Client: Which surface does my minibinder cover on this HNH domain-containing protein from Clostridium?

The target sequence is MDNIILFNEIDDIRVTNRKGVAYPQVIVDGYGEIPFPDGPYVPNNSARLRPKFTARYKELFKEWWISQGRPWPEGNVNIHHIKPLSKGGDNSFENLIPLVQPDEHQPFTNWWRSYP

The starting binder is QDIADFAGDDPAAFADRLERVFRRLADRGAASDTQDSVTTFNPEYALNDLRGILQDFRRDGDRRAFDDNFYDFADSQGLTERFLDTLKAELRQ

In silico complex, binder last:
């Protein structure tokens, strides 16, 4: 018996939000599947201050993303925070991922609004 | 300074006003500097997300949750500080 069966069992216990929806499964070219971020999730003052997520910073993120061998998506692109700023996330490039509206990005927006 | 500070005692009235002002500004922004150069702003998608946030605020009046969700929404839609400042100025009327 191989470990693949065990991973399928783990996938059956995916985190659900208050509406019973499982965390979205989105796979991004050159990156992989978007992970569910680790806790703890704290109300944070850094999200409310938002001091560094400027247009210039987003340009630097795009350059970095491409430098990692990842294509910039075509279409209507938004930059998603894997861990939301309101939940204790930050603007580090490792917490950012370009997603296409509406199909890739909106499921996360909807999911986090009802979580926890 | 926070957007929920403009709500006063009436979450539903505020939600209606914010949606109205946001739609007006978003409609103007099709050829404006309301978004950064890296992300794409689509008024229809933005309004759909905003309406969900406003529906929750109408129901519970939770200012903290509203501000958290609104500013996460603003970041996700690529709204500039100029856009947000204009929005706040319109809400001060």
């Amino acid at each position: 018996m191989d470990n693949i069966i065990l991973f399928n069992e783990i996938d059956d216990i995916r985190v659900t939000n208050r509406k019973g929806v499982a965390y979205p499964q989105v796979i991004v070219d050159g990156y992989g599947e978007i992970p569910f971020p680790d806790g703890p999730y704290v109300p944070n003052n850094s999200a409310r201050l938002r001091p560094k997520f400027t247009a210039r910073y987003k340009e630097l993120f795009k350059e970095w993303w491409i430098s990692q061998g990842r294509p910039w998506p075509e279409g209507n692109v938004n930059i998603h925070h894997i861990k939301p700023l309101s939940k204790g996330g930050d603007n580090s490039f490792e917490n950012l991922i370009p997603l296409v509206q509406p199909d890739e990005h909106q499921p996360f927006t909807n999911w986090w609004r009802s979580y926890p | 300074q926070d957007i929920a500070d403009f709500a006063g005692d009436d979450p539903a009235a505020f939600a209606d006003r914010l949606e109205r002002v946001f739609r007006r500004l978003a409609d103007r922004g099709a050829a404006s500097d309301t978004q950064d150069s890296v992300t794409t702003f689509n008024p229809e998608y933005a309004l759909n997300d905003l309406r969900g946030i406003l529906q929750d605020f109408r129901r519970d009046g939770d200012r903290r949750a509203f501000d958290d969700n609104f500013y996460d929404f603003a970041d996700s839609q690529g709204l500039t500080e100029r856009f947000l400042d204009t929005l706040k100025a319109e809400l001060r009327q």

Consultant: It covers a patch of helix, strand and loop. A binder loop lies by target K58 and V77, helix 3 runs past target Q106 and R113, and helix 4 faces target F53 and S86. Every structure and outcome here is a model's prediction, untested by experiment. Each variant is compared with the parent, the best binder so far.

Client: Before I order D72E with S76D, do they hurt binding?

Consultant: Yes, predicted binding suffers, so the parent stays. In helix 4, the longer E72 keeps the hydrogen bonds to target S86 and also reaches P84 and L85. Binder D76 retains the serine's backbone hydrogen bond with target N78. These contacts don't explain the decline.

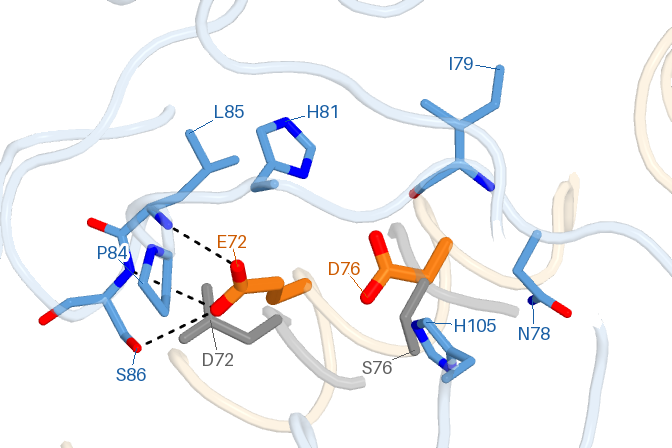
D72E and S76D near target N78, P84, L85 and S86, with old side chains gray, new ones orange and target residues blue. These views use one predicted model apiece and draw its polar contacts as dashes; the description keeps to bonds found in a majority of the models.

Client: Is combining D2S, V38A and S76D neutral for binding?

Consultant: No, it's predicted to be beneficial, and this becomes the parent. Binder D76 now hydrogen-bonds to target H81 and rests against H105. In the loop, the smaller A38 stays against target K58 and K62, gives up packing with E59, and gains a backbone hydrogen bond with W72. Position 2 makes no lasting contact. Either new hydrogen bond could contribute.

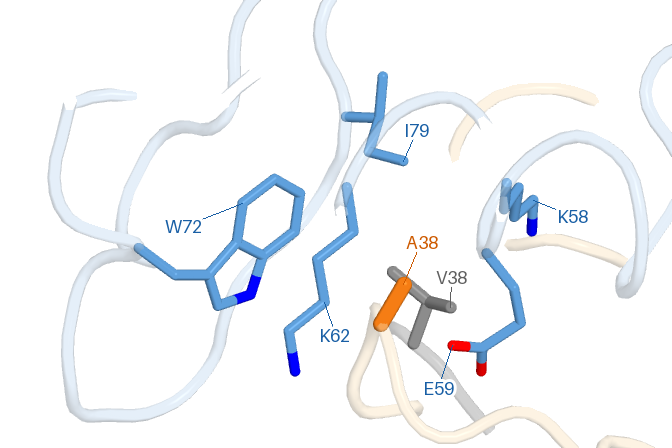
V38A beside target K58, E59, K62 and W72.

Client: Do A4V, E19Y, G52S and R82T sacrifice binding strength?

Consultant: Yes, a great deal in the model. Only position 52, in helix 3, meets the target, grazing R113 before and after. Binder D49 gains a salt bridge to that arginine while D56 loses its own, and binder D76 loses its bond to target H81. The serine may disturb the fit, but three other mutations accompany it.

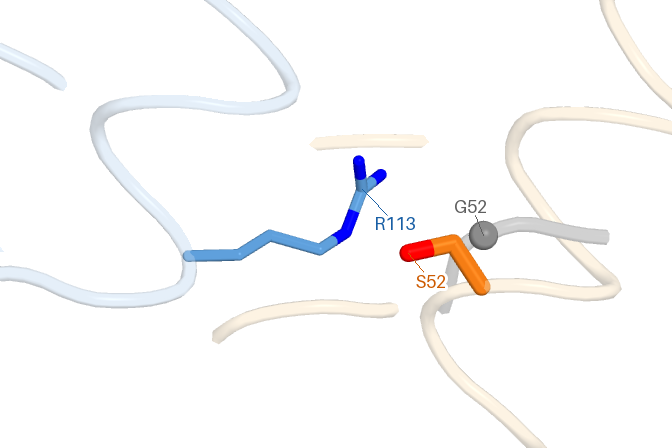
G52S next to target R113.

Client: Rate A38D with D49N as a modification to binding.

Consultant: Very harmful, by prediction. Binder D38 forms a salt bridge with target K62 but loses the K58 contact and the backbone bond to W72. In helix 3, N49 still hydrogen-bonds to target Q106 and touches T109. Lost loop contacts or the missing charge at 49 could outweigh the new bridge.

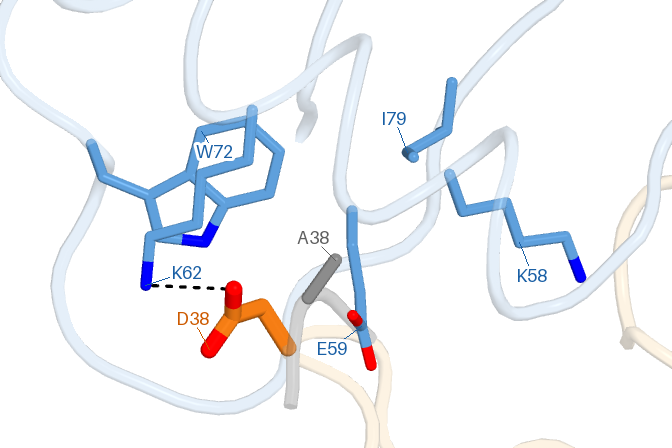
A38D among target K58, E59, K62 and W72.

Client: How does the variant with D27N and S32R stack up against the parent?

Consultant: Ahead of it in the predictions, so both carry forward. Neither position, in helix 2 and the following loop, holds a steady target contact before or after. Binder D33 settles against target A55 while T39 leaves target V77, so any benefit is probably indirect.

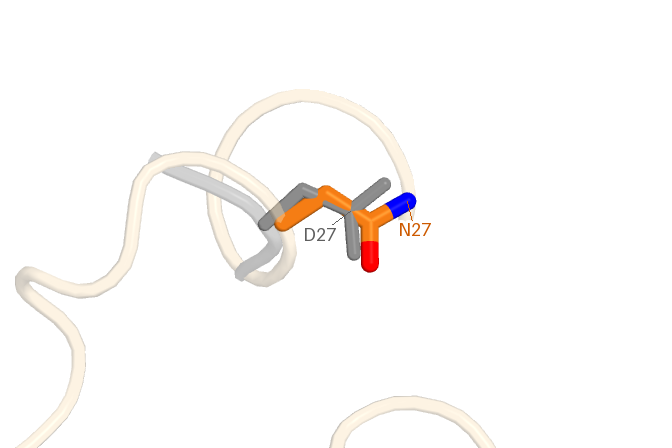
D27N, with no target residue close enough to draw.

Client: True or false: the variant with A38K, D49Y, D76M and Q77T binds less tightly than the parent.

Consultant: True, far less tightly by prediction, and no reliable bound arrangement emerges. In the parent, A38 sits against target K58 and K62, where another lysine could be repelled. Binder D49 touches target T109, D76 hydrogen-bonds to H81, and Q77 only brushes N78 and Q101. Tyrosine and methionine also remove two negative charges, leaving several suspects.

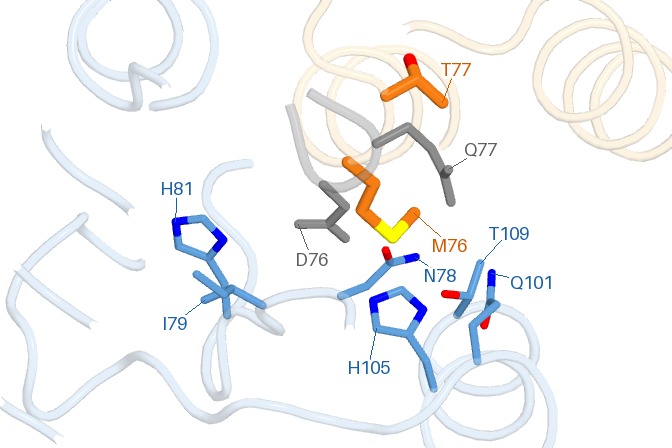
D76M and Q77T near target N78, H81, Q101 and H105.

Client: Before D36W, G52D and D76N go on the order sheet, do they hurt binding?

Consultant: Yes, predicted binding suffers badly, and the model cannot place the binder with confidence. Tryptophan cannot replace the loop's salt bridge from D36 to target K58. Aspartate adds bulk where G52 makes a backbone hydrogen bond with target R113, and asparagine removes the charge beside target H81.

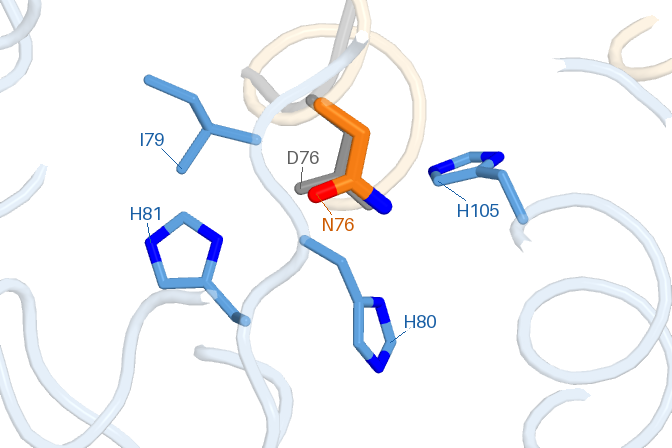
D76N near target I79, H80, H81 and H105.

Client: Is Y45K with D56N a neutral change?

Consultant: No, it's predicted to be severely detrimental, with no dependable docking. Both sit in helix 3, where Y45 lies against target N76, Q101 and P102, and D56 forms salt bridges with target K19 and R113. Losing the ring's broad surface or the acid's charge could each be costly.

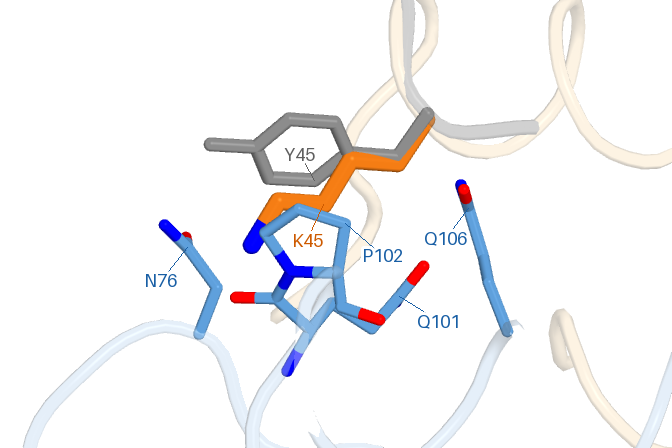
Y45K, laid onto the earlier design's pose, beside target N76, Q101 and P102.

Client: Do D49H and D72V give up binding strength?

Consultant: Yes, predicted strength falls steeply, and the binder's position becomes uncertain. Binder D72 hydrogen-bonds to both the backbone and side chain of target S86, which valine's side chain cannot do. Histidine meanwhile puts a ring where the compact D49 meets target T109.

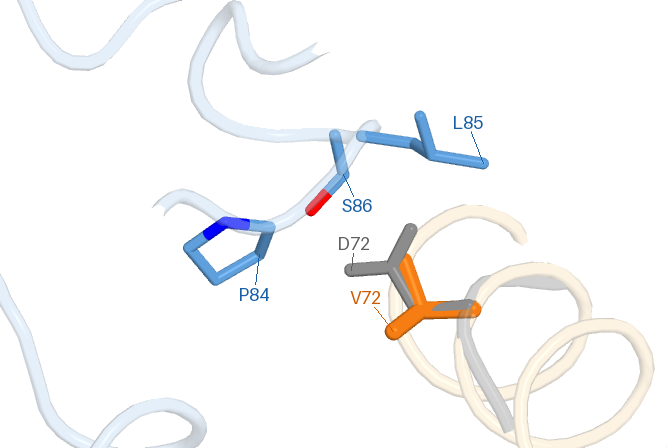
D72V, laid onto the earlier design's pose, by target P84, L85 and S86.

Client: How would you rate A15S, A30D, A31P and Q35E?

Consultant: Beneficial, most likely, and with that prediction this becomes the parent. S15 in helix 2 and loop residues D30 and P31 make no steady contact. Position 35 still skims target A55 but no longer E59. Binder D36 loses an unfavorable approach to that negatively charged E59, though S37 also loses a backbone bond to it. Less repulsion or a proline-stiffened loop might explain the gain.

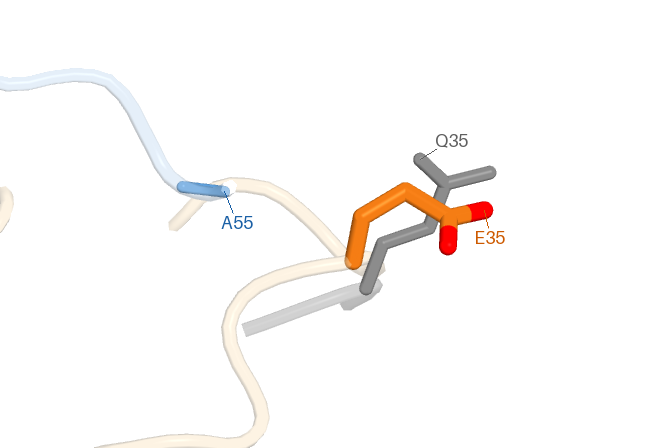
Q35E beside target A55.

Client: Where do D56Q, D68N and N69F leave us against the parent?

Consultant: Far behind it, as modelled. Binder Q56 loses the salt bridges to target K19 and R113, only grazing R18 and R113. In helix 4, N68 loosens its contact with target S86, while F69 stays against R113. The binder loop also loses hydrogen bonds to target W72 and N76. The broken bridges are a plausible cause, though not an isolated one.

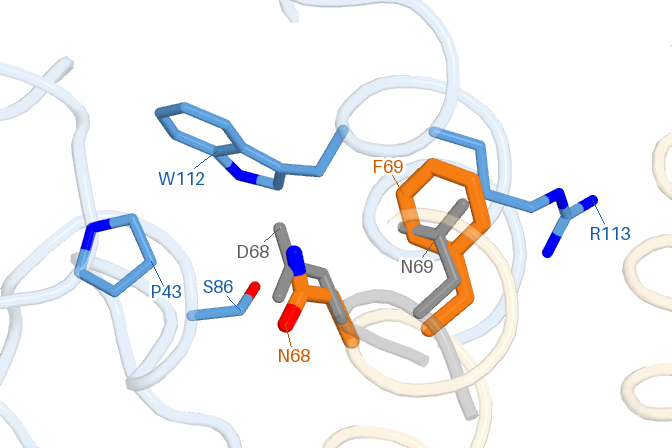
D68N and N69F near target S86, W112 and R113.

Client: True or false: D33N, D49N, I53F and D72S together weaken binding.

Consultant: True, predicted binding is far weaker, with no trustworthy placement. Three acids disappear: binder D33 against target A55, D49 bonded to Q106, and D72 bonded to S86. Phenylalanine also enlarges binder I53, which lies against target R113. Lost charge and crowding are both possible.

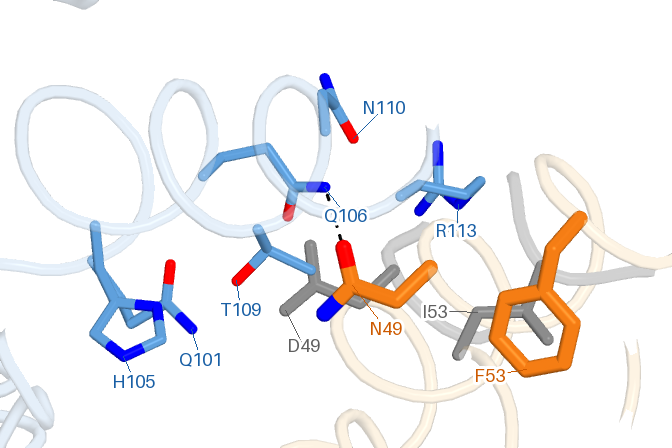
D49N and I53F near target Q106, T109 and R113.

Client: If I order A38G with T40N, does binding suffer?

Consultant: Yes, greatly in the model. Binder G38 keeps the backbone bond to target W72 but has no methyl group to meet K58. T40 hydrogen-bonds to target N76 and pairs backbones with V77, whereas N40 keeps just a backbone bond with N76. Binder E35 and S37 gain contacts, but D36 loses its salt bridge, suggesting the loop shifts.

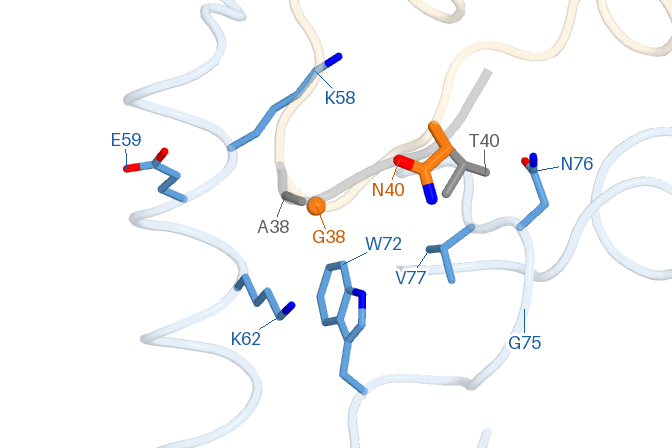
T40N and A38G near target K58, W72, N76 and V77.

Client: Are D36V and D68K neutral for binding?

Consultant: No, they're predicted to be highly detrimental. Binder V36 merely brushes target A55, abandoning the salt bridge to K58. K68 still touches target S86, but with the charge reversed. Both make the binder less negative, which may suit this lysine- and arginine-bearing surface poorly.

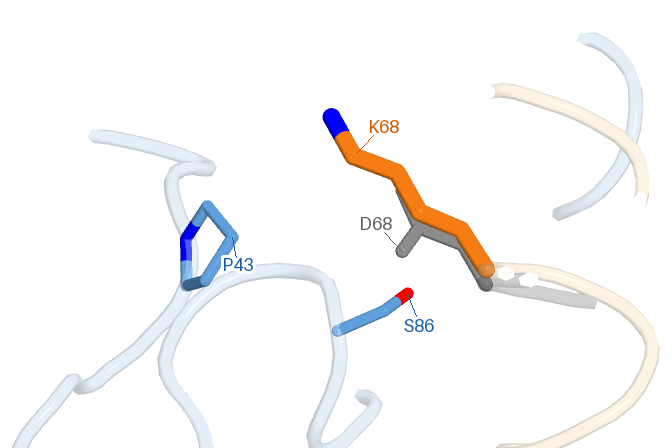
D68K near target P43 and S86.

Client: Do E35D, D49F and D76Q cost binding strength?

Consultant: Yes, the predicted cost is large, and no convincing complex forms. Binder E35 has only a glancing contact with target A55 to lose. Phenylalanine cannot make D49's hydrogen bond to target Q106, and glutamine puts a longer, uncharged side chain where D76 meets target H105. Those two seem the likelier causes.

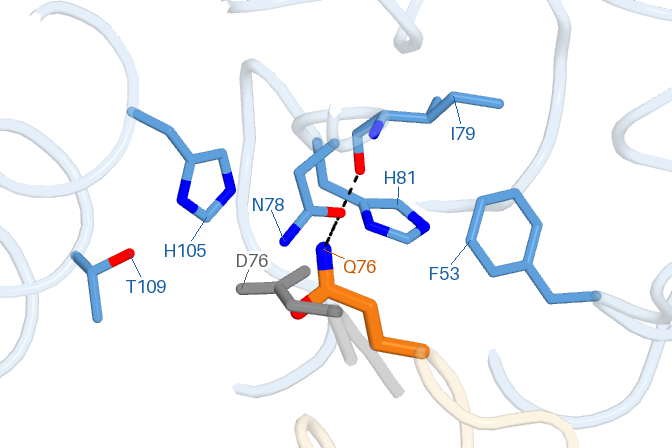
D76Q near target N78, H81 and H105.

Client: Rate G52W, N69W and D76N for binding.

Consultant: Very harmful, by prediction, and the binder finds no clear seat. Binder G52 and N69 both touch target R113, so two tryptophans could overcrowd it. N76 again removes the binder's charge near target H105, but its own effect remains unknown.

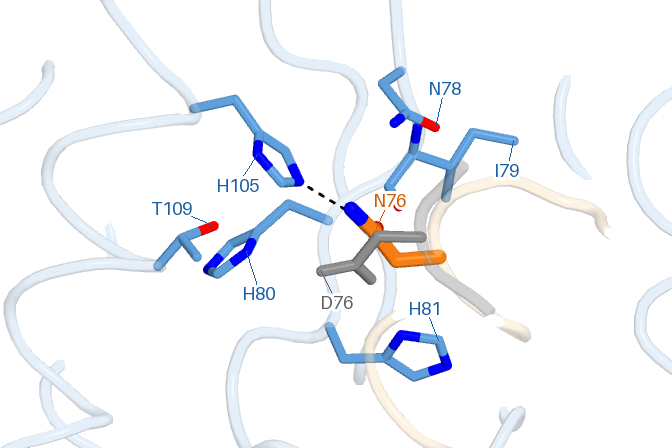
D76N among target N78, H81 and H105.

Client: How does D36E with N69R compare with the parent?

Consultant: Far behind it in the model. Binder E36 keeps its charge yet loses the salt bridge to target K58, suggesting that length matters. R69 stays against target R113 and adds a hydrogen bond to its backbone, but brings positive charge close to target R18.

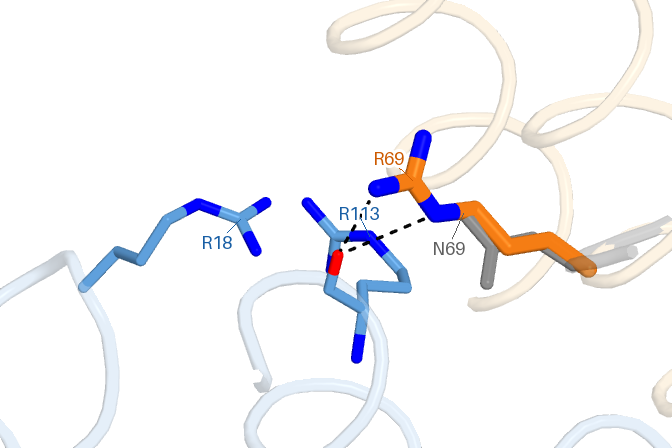
N69R beside target R18 and R113.

Client: True or false: the variant with E35F, D68V and D75L binds less tightly.

Consultant: True, far less tightly as predicted. Binder F35 hardly reaches target A55 and E59, and V68 still meets S86. In helix 4, L75 adds target H81 to its contacts with F53 and L85. However, binder T40 and D49 lose hydrogen bonds to target N76 and Q106. The extra hydrophobic contact apparently doesn't compensate for those losses or for three fewer acids.

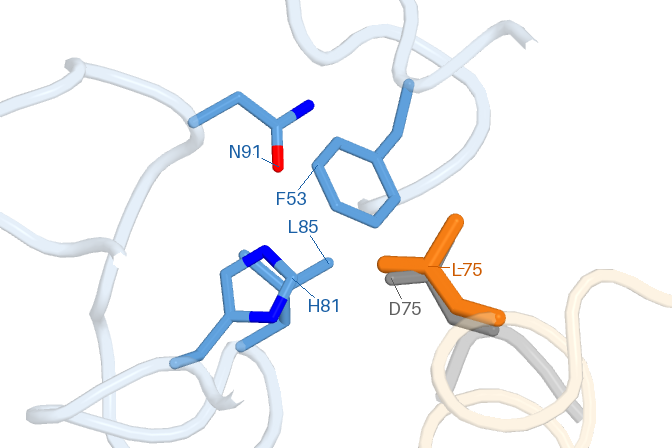
D75L against target F53, H81 and L85.

Client: Which design is best overall, and what does this target want?

Consultant: The best carries D2S, A15S, D27N, A30D, A31P, S32R, Q35E, V38A and S76D. It is predicted to bind far better than the start, with a confidently modelled interface.

Its sequence is QSIADFAGDDPAAFSDRLERVFRRLANRGDPRDTEDSATTFNPEYALNDLRGILQDFRRDGDRRAFDDNFYDFADDQGLTERFLDTLKAELRQ

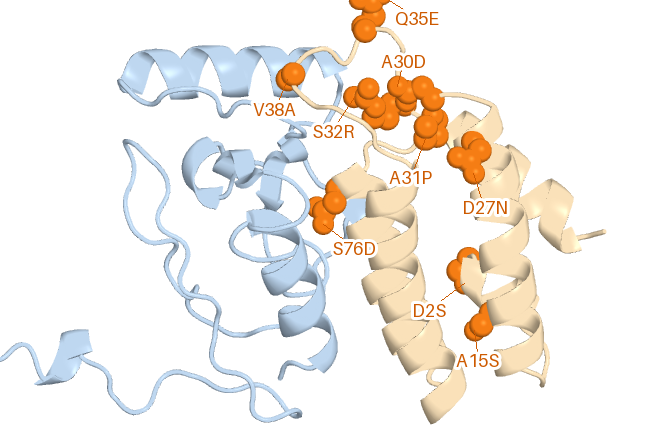
The final complex, with the target pale blue, the binder pale orange and side chains that differ from the start as orange spheres.

Consultant: The predictions favor a binder rich in short acidic side chains: D36 for target K58, D56 for K19 and R113, D49 for Q106, D68 and D72 for S86, D75 by F53 and L85, and D76 by N78 and H105. In the binder loop, they favor a small alanine at 38 and T40 paired with target V77. Binder Y45 supplies a ring against target Q101 and P102, while G52, I53 and N69 fit around target R113.

They argue against neutralizing or lengthening those aspartates, adding bulk around target R113, or placing new positive charge at the interface. Extra contacts alone don't ensure better predicted binding. Since every variant combines mutations, these preferences are inferences from the whole pattern.